Mutating a nanobody against an RlpA-like barrel protein

A tryptophan, with its broad aromatic ring, sits one place from the end of the target chain. The target is an RlpA-like double-psi beta-barrel domain-containing protein from Agaricomycetes fungi, possibly one domain of the full protein, and the binder is a nanobody.

Target sequence: MSSHFSHFTLQLIVPLAGLGACGIVNKDTDYIAAVSHLLFDNYPGYKGGNPNNNPMCGRKVTATYKGKSVTVALTDRCEGCAVTDLDFSPSAFNQLADFALGRLSGVTWVWN

Starting nanobody: EVQLVESGGGLVQAGGSLRLSCVASGIILELHIMAWYRQPPGNERDWVATIDGDSTTYADSVKGRFTVSRDNAKNTLYLQMNSLEPEDTATYYCWDFQSLIWGQGTLVTVSS

The two are predicted to dock like this:
């Protein structure tokens, strides 16, 4: 279980039927997120090259916002994210807050 | 704030053993994804081993010879290196994936 940090979450809609960095087709109804390129590219044991081989792929994290939590699988890489941002699928975002808010500040998350 | 201090490096004959230590402050090691990397003279930094909770993984070149472990009471990460070869000569670094902080490194020299 990871040390707790206060994080800002930059929420972006995962592209519909989009092939993510992990080689998995990401769907809006899946409980998934993209992690920042800073964490993706530096994940221990990842050698670069084919992003599908990143050991991070499929790893789960739990995010908490104002007493609500959601567990998501990491399946994609976010180039525009700050180091600790997560870019949730709409279904995962809605577990924490109304998707119409678009962006939540003060989300915390931990590696499972 | 986060500090990682490696020790235990030195000169050792081929076939010998060393145990490296990494003392952490500013984080609780048990809650972090921690790794050992090494940088051979004149070469790039290579991943060696990862510890994440109770799970450990190793680079193929060190499997069966190196063991990563953690003493939670001392907040200290260890790398036990057995059956050392001259190709293991490198500066060894402790790395906290979640803070992206490196230690200063400890030099291991394996003589033939």
């Amino acid at each position: 279980m990871s040390s707790h940090f206060s994080h800002f979450t930059l929420q972006l809609i995962v592209p519909l039927a989009g092939l993510g960095a992990c080689g998995i087709v990401n769907k809006d109804t899946d409980y998934i997120a993209a992690v920042s390129h800073l964490l993706f590219d530096n994940y221990p044991g990842y050698k670069g090259g084919n992003p599908n081989n990143n050991p991070m792929c499929g790893r789960k994290v739990t995010a908490t916002y104002k007493g609500k939590s959601v567990t998501v699988a990491l399946t994609d890489r976010c180039e525009g994210c700050a180091v600790t941002d997560l870019d949730f699928s709409p279904s995962a975002f809605n577990q924490l807050a109304d998707f119409a808010l678009g962006r939540l500040s003060g989300v915390t998350w931990v590696w499972n | 704030e986060v500090q990682l201090v490696e020790s235990g490096g030195g000169l050792v004959q081929a076939g010998g053993s060393l145990r490296l230590s990494c003392v952490a402050s500013g984080i609780i090691l048990e809650l972090h994804i921690m790794a050992w990397y090494r940088q051979p003279p004149g070469n790039e930094r290579d991943w060696v081993a990862t510890i994440d909770g109770d799970s450990t993984t190793y680079a193929d070149s060190v499997k069966g010879r190196f063991t990563v472990s953690r003493d939670n009471a001392k907040n200290t990460l260890y790398l036990q290196m057995n059956s050392l070869e001259p190709e293991d000569t490198a500066t060894y670094y402790c790395w906290d994936f979640q803070s992206l902080i490196w230690g200063q490194g400890t030099l291991v020299t394996v003589s033939s």

Residues are numbered sequentially along each chain, not by an antibody scheme. All structures and outcomes here are computed, with a prediction of the interface standing in for any experiment. Each round mutates the running best, initially the starting nanobody, which the model cannot place reliably on the target.

Round 1 makes L31N in CDR1, where Leu31 has no dependable contacts. The mutation is predicted to be damaging. The binder's position stays uncertain, so no contact explains the cost of this polar amide.

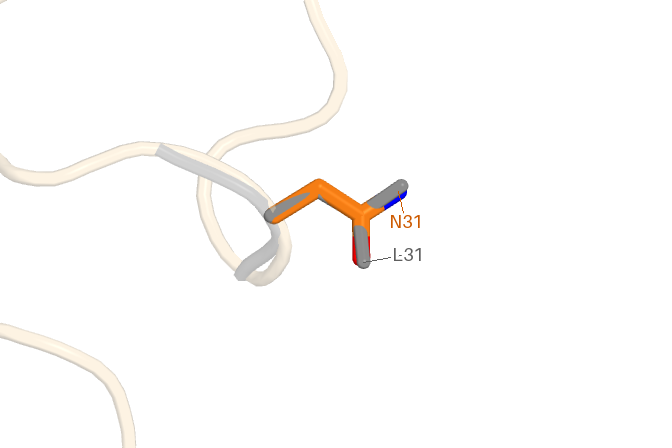
L31N, with no target residue near enough to draw; close-ups show the old side chain in gray, the new in orange and target residues in blue. Dashes in these pictures mark polar contacts in a single prediction; the text counts only contacts that most of the models share.

Round 2 tries I33N, exchanging another CDR1 hydrophobe with no established partner for an amide. It scores below the running best. The complex remains unsettled, though the loss of nonpolar surface may matter.

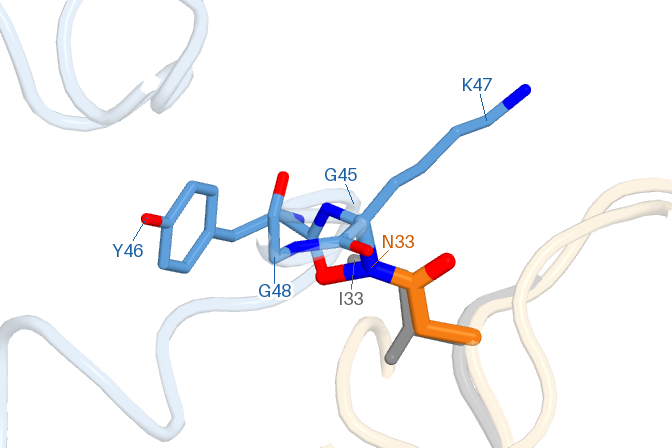
I33N, with target Gly45, Tyr46, Lys47 and Gly48.

In round 3, F97W enlarges a CDR3 aromatic whose contacts are not yet known. The mutation is predicted to be tolerated, scoring about level, and is not kept. Trp97 lies against target Leu39, Tyr43, Pro44 and Trp111 and hydrogen-bonds to the Leu39 backbone. This largely nonpolar patch seems to accept a big ring without rewarding it.

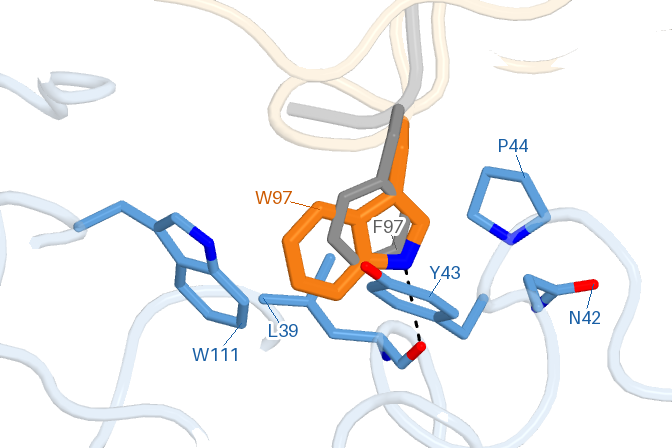
F97W, with target Leu39, Asn42, Tyr43, Pro44 and Trp111.

A35D, in round 4, puts a charge at the end of CDR1, where Ala35 has no assignable partner. The prediction is that it is damaging. Asp35 cannot be placed either, leaving the cause open.

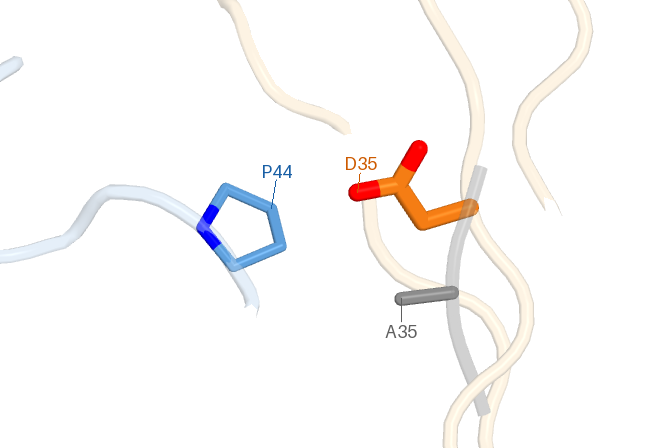
A35D, with target Pro44.

Round 5 turns to CDR2 with D52Q, replacing Asp52, also without known contacts, by a longer, neutral side chain. The variant scores below the running best. No reliable arrangement emerges to show whether the lost charge is responsible.

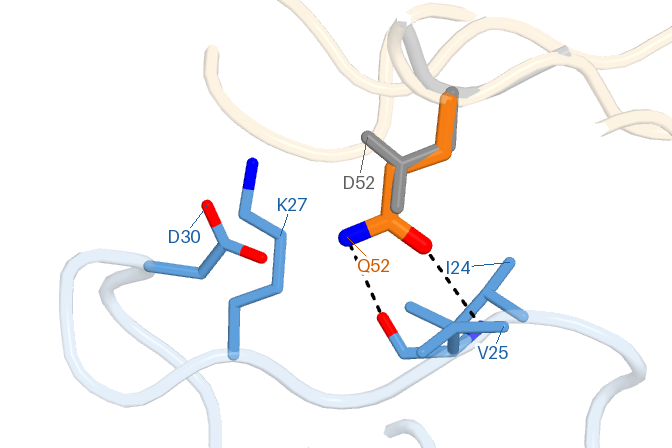
D52Q, with target Ile24, Val25, Lys27 and Asp30.

Round 6 tests I33L, which keeps the size of the still unplaced Ile33 but moves its branch point. This is predicted to be damaging. Docking remains uncertain, but hydrophobicity alone appears insufficient here.

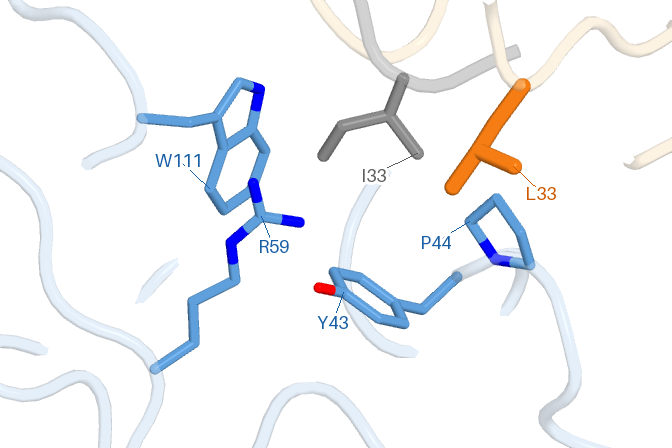
I33L, with target Tyr43, Pro44, Arg59 and Trp111.

D52G, in round 7, removes the unpartnered Asp52 side chain altogether. It scores below the running best. Glycine loses the charge and may loosen the loop, but there is no trustworthy complex in which to check either idea.

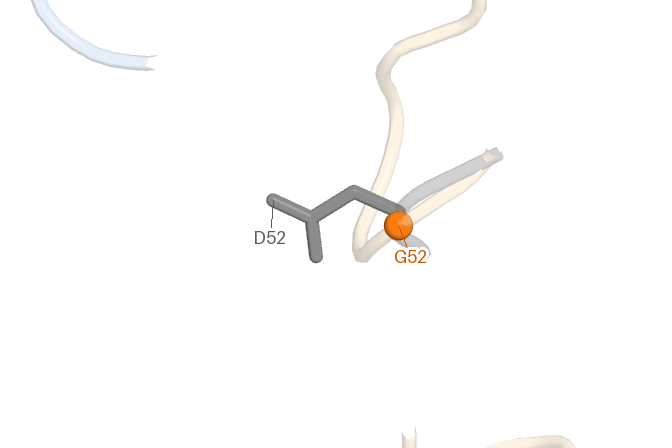
D52G, with no target residue near enough to draw.

Round 8 gives the same aspartate's place to a bulky ring, D52W. The predicted effect is damaging. Trp52 finds no dependable contact, so extra surface does not seem to substitute for the acid.

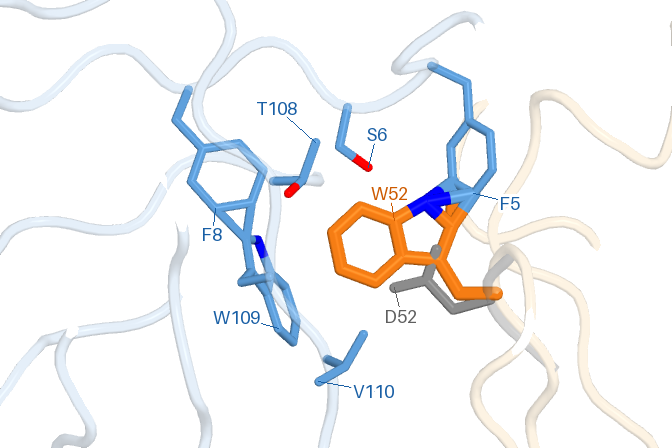
D52W, with target Phe5, Ser6, Phe8, Thr108, Trp109 and Val110.

In round 9, T50D adds an acid to CDR2 in place of Thr50, whose partners are undefined. The variant falls below the running best. Its placement is too uncertain to say why.

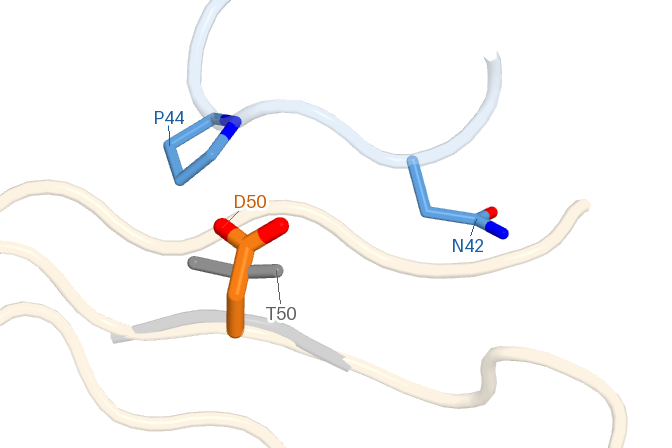
T50D, with target Asn42 and Pro44.

Round 10 shortens Leu100 of CDR3, so far without reliable contacts, through L100V. The mutation is predicted to be damaging. Valine's shorter reach is a possible cause, although the binder again fails to settle.

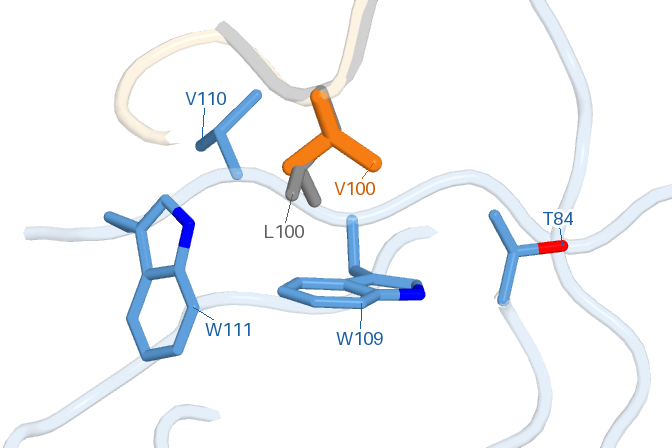
L100V, with target Thr84, Trp109, Val110 and Trp111.

Round 11 makes D52E, lengthening the unplaced Asp52 by one methylene while keeping its charge. The mutation is predicted to be advantageous, and this variant becomes the running best. The complex is now well defined, with Glu52 forming a salt bridge to Arg59 on a target strand. Both charge and reach probably count: aspartate is shorter, glutamine has the length but no charge, and glycine and tryptophan cannot form the ion pair.

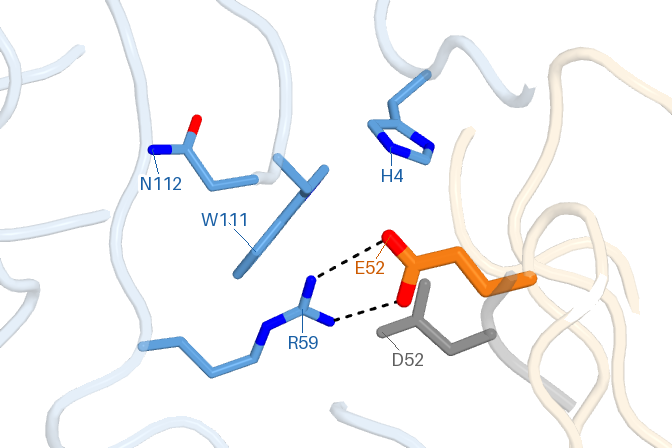
D52E, with target His4, Arg59, Trp111 and Asn112.

Round 12 applies L100G to the Glu52 design, in which Leu100 rests against Asn42 on a target helix. The result scores far below the running best. The model can no longer place the binder, plausibly because glycine removes that packing and makes CDR3 more flexible. Valine's earlier result also suggests a need for leucine's length.

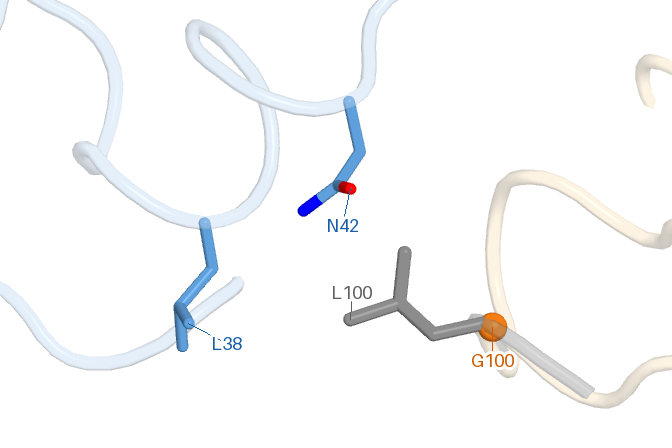
L100G, with target Leu38 and Asn42.

F97N, in round 13, replaces a ring that touches target Leu39, Asn42, Tyr43, Pro44 and Trp111. It is predicted to be severely damaging. The defined binding mode disappears, and a small polar amide is probably a poor match for so much nonpolar surface.

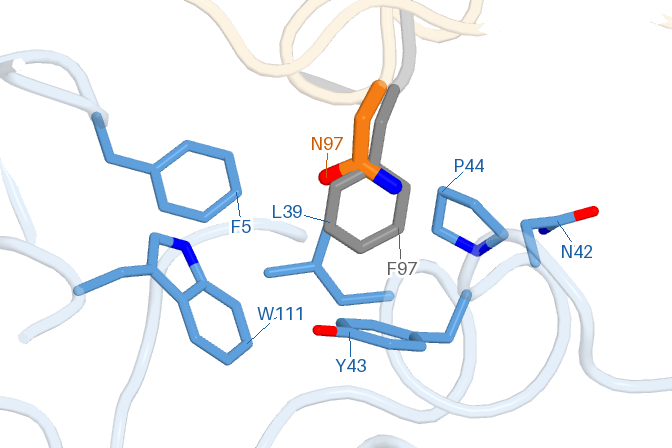
F97N, with target Phe5, Leu39, Asn42, Tyr43, Pro44 and Trp111.

Round 14 tries F97I, offering that same patch an aliphatic side chain instead of the ring. This variant scores far below the running best. Its placement is unreliable, which suggests that being nonpolar is not enough. Isoleucine branches right beside the backbone and may fit awkwardly.

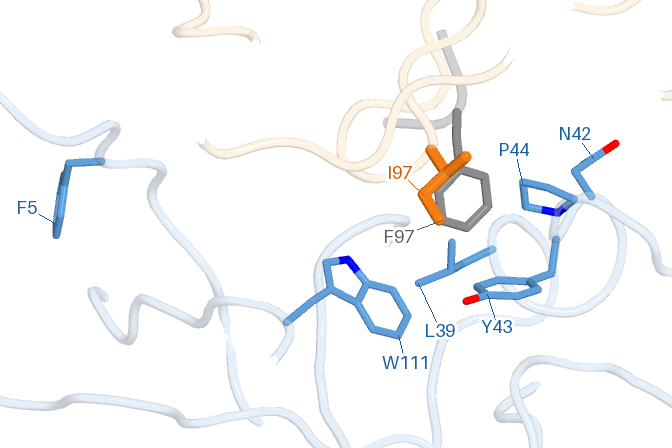
F97I, with target Phe5, Leu39, Asn42, Tyr43, Pro44 and Trp111.

Round 15 makes W95T at the base of CDR3, where Trp95 lies against target Asn42 and Pro44. The prediction is strongly damaging. The complex loses definition, presumably because threonine cannot cover the surface spanned by the indole ring.

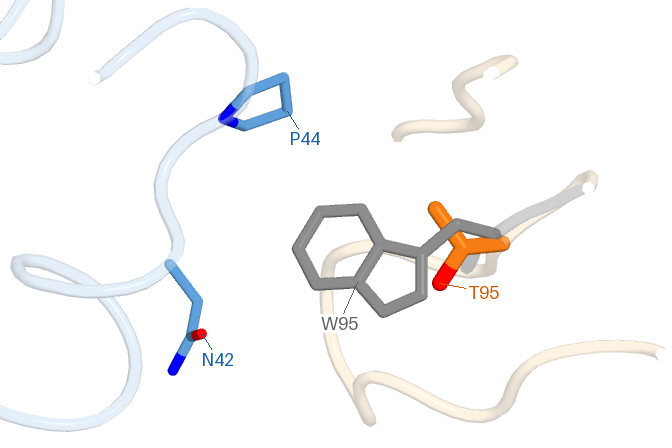
W95T, with target Asn42 and Pro44.

In round 16, I33M changes a residue that now contacts target Trp111. The variant scores below the running best, and its docking becomes uncertain. With asparagine and leucine also disfavored on the starting design, the position seems to prefer isoleucine's compact, beta-branched shape.

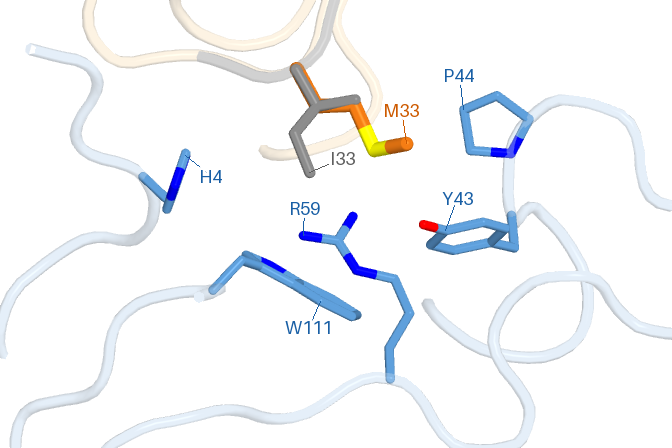
I33M, with target His4, Tyr43, Pro44, Arg59 and Trp111.

Round 17 makes F97L, again replacing the ring that meets target Leu39, Asn42, Tyr43, Pro44 and Trp111. The mutation is predicted to be strongly advantageous and is kept. The binder shifts, and Leu97 nestles against Tyr43 and Pro44 while its backbone hydrogen-bonds to Trp111. Elsewhere, binder Tyr37 gains a hydrogen bond to the target's Asn42 backbone. Binder Gln98 gains one to the Trp109 backbone and also contacts Val110, while binder Thr50 leaves Pro44.

Leucine probably allows a seating that the larger phenylalanine and tryptophan do not, while avoiding asparagine's polarity and isoleucine's early branch. The benefit may therefore come as much from the neighbors' new contacts as from leucine itself.

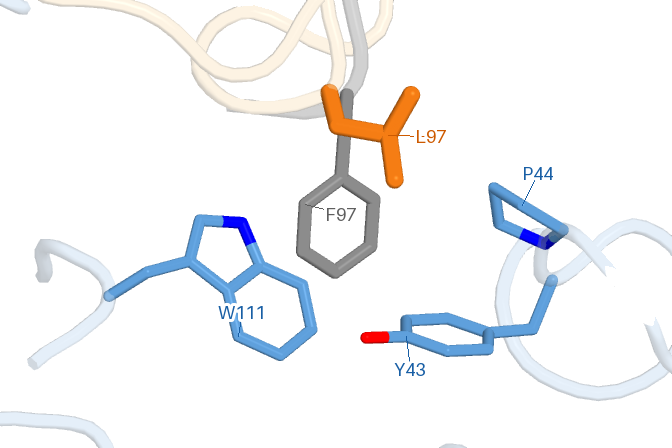
F97L, with target Tyr43, Pro44 and Trp111.

The best design overall carries D52E and F97L. It scores far above the start, and its interface is predicted with confidence.

Final nanobody: EVQLVESGGGLVQAGGSLRLSCVASGIILELHIMAWYRQPPGNERDWVATIEGDSTTYADSVKGRFTVSRDNAKNTLYLQMNSLEPEDTATYYCWDLQSLIWGQGTLVTVSS

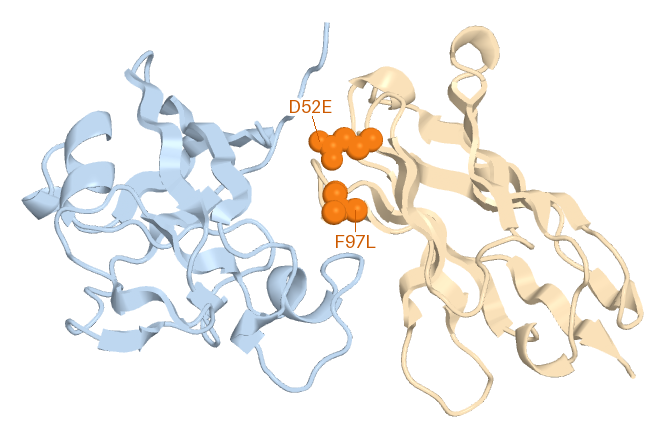
The final complex, with the target in pale blue, the binder in pale orange and the mutated side chains as orange spheres.

Against this target, the predictions favor nonpolar coverage of the surface around Leu39, Asn42, Tyr43, Pro44 and Trp111, together with an acid long enough to reach Arg59. Glutamate at binder position 52 supplies that acid. Leucine is preferred at 97, against Tyr43 and Pro44, and isoleucine at 33, against Trp111. A large ring suits 95, which finally covers Leu39 and Asn42, and leucine suits 100, which finally meets Leu39, Val83 and Thr84.

The modelled interface also uses binder Tyr37 and Gln98 for hydrogen bonds to the target backbone, Trp47 against Pro44 and Gly45, and Trp102 against Asn42, although none of these positions is tested by mutation. Binder Leu31 and His32 touch target Ser2 and His4, respectively. The predictions argue against neutral residues at 52, smaller side chains at 95 or 100, asparagine at 31, 33 or 97, and aspartate at 35 or 50. They also discourage treating hydrophobes as interchangeable, since leucine and isoleucine trade places poorly at both 33 and 97.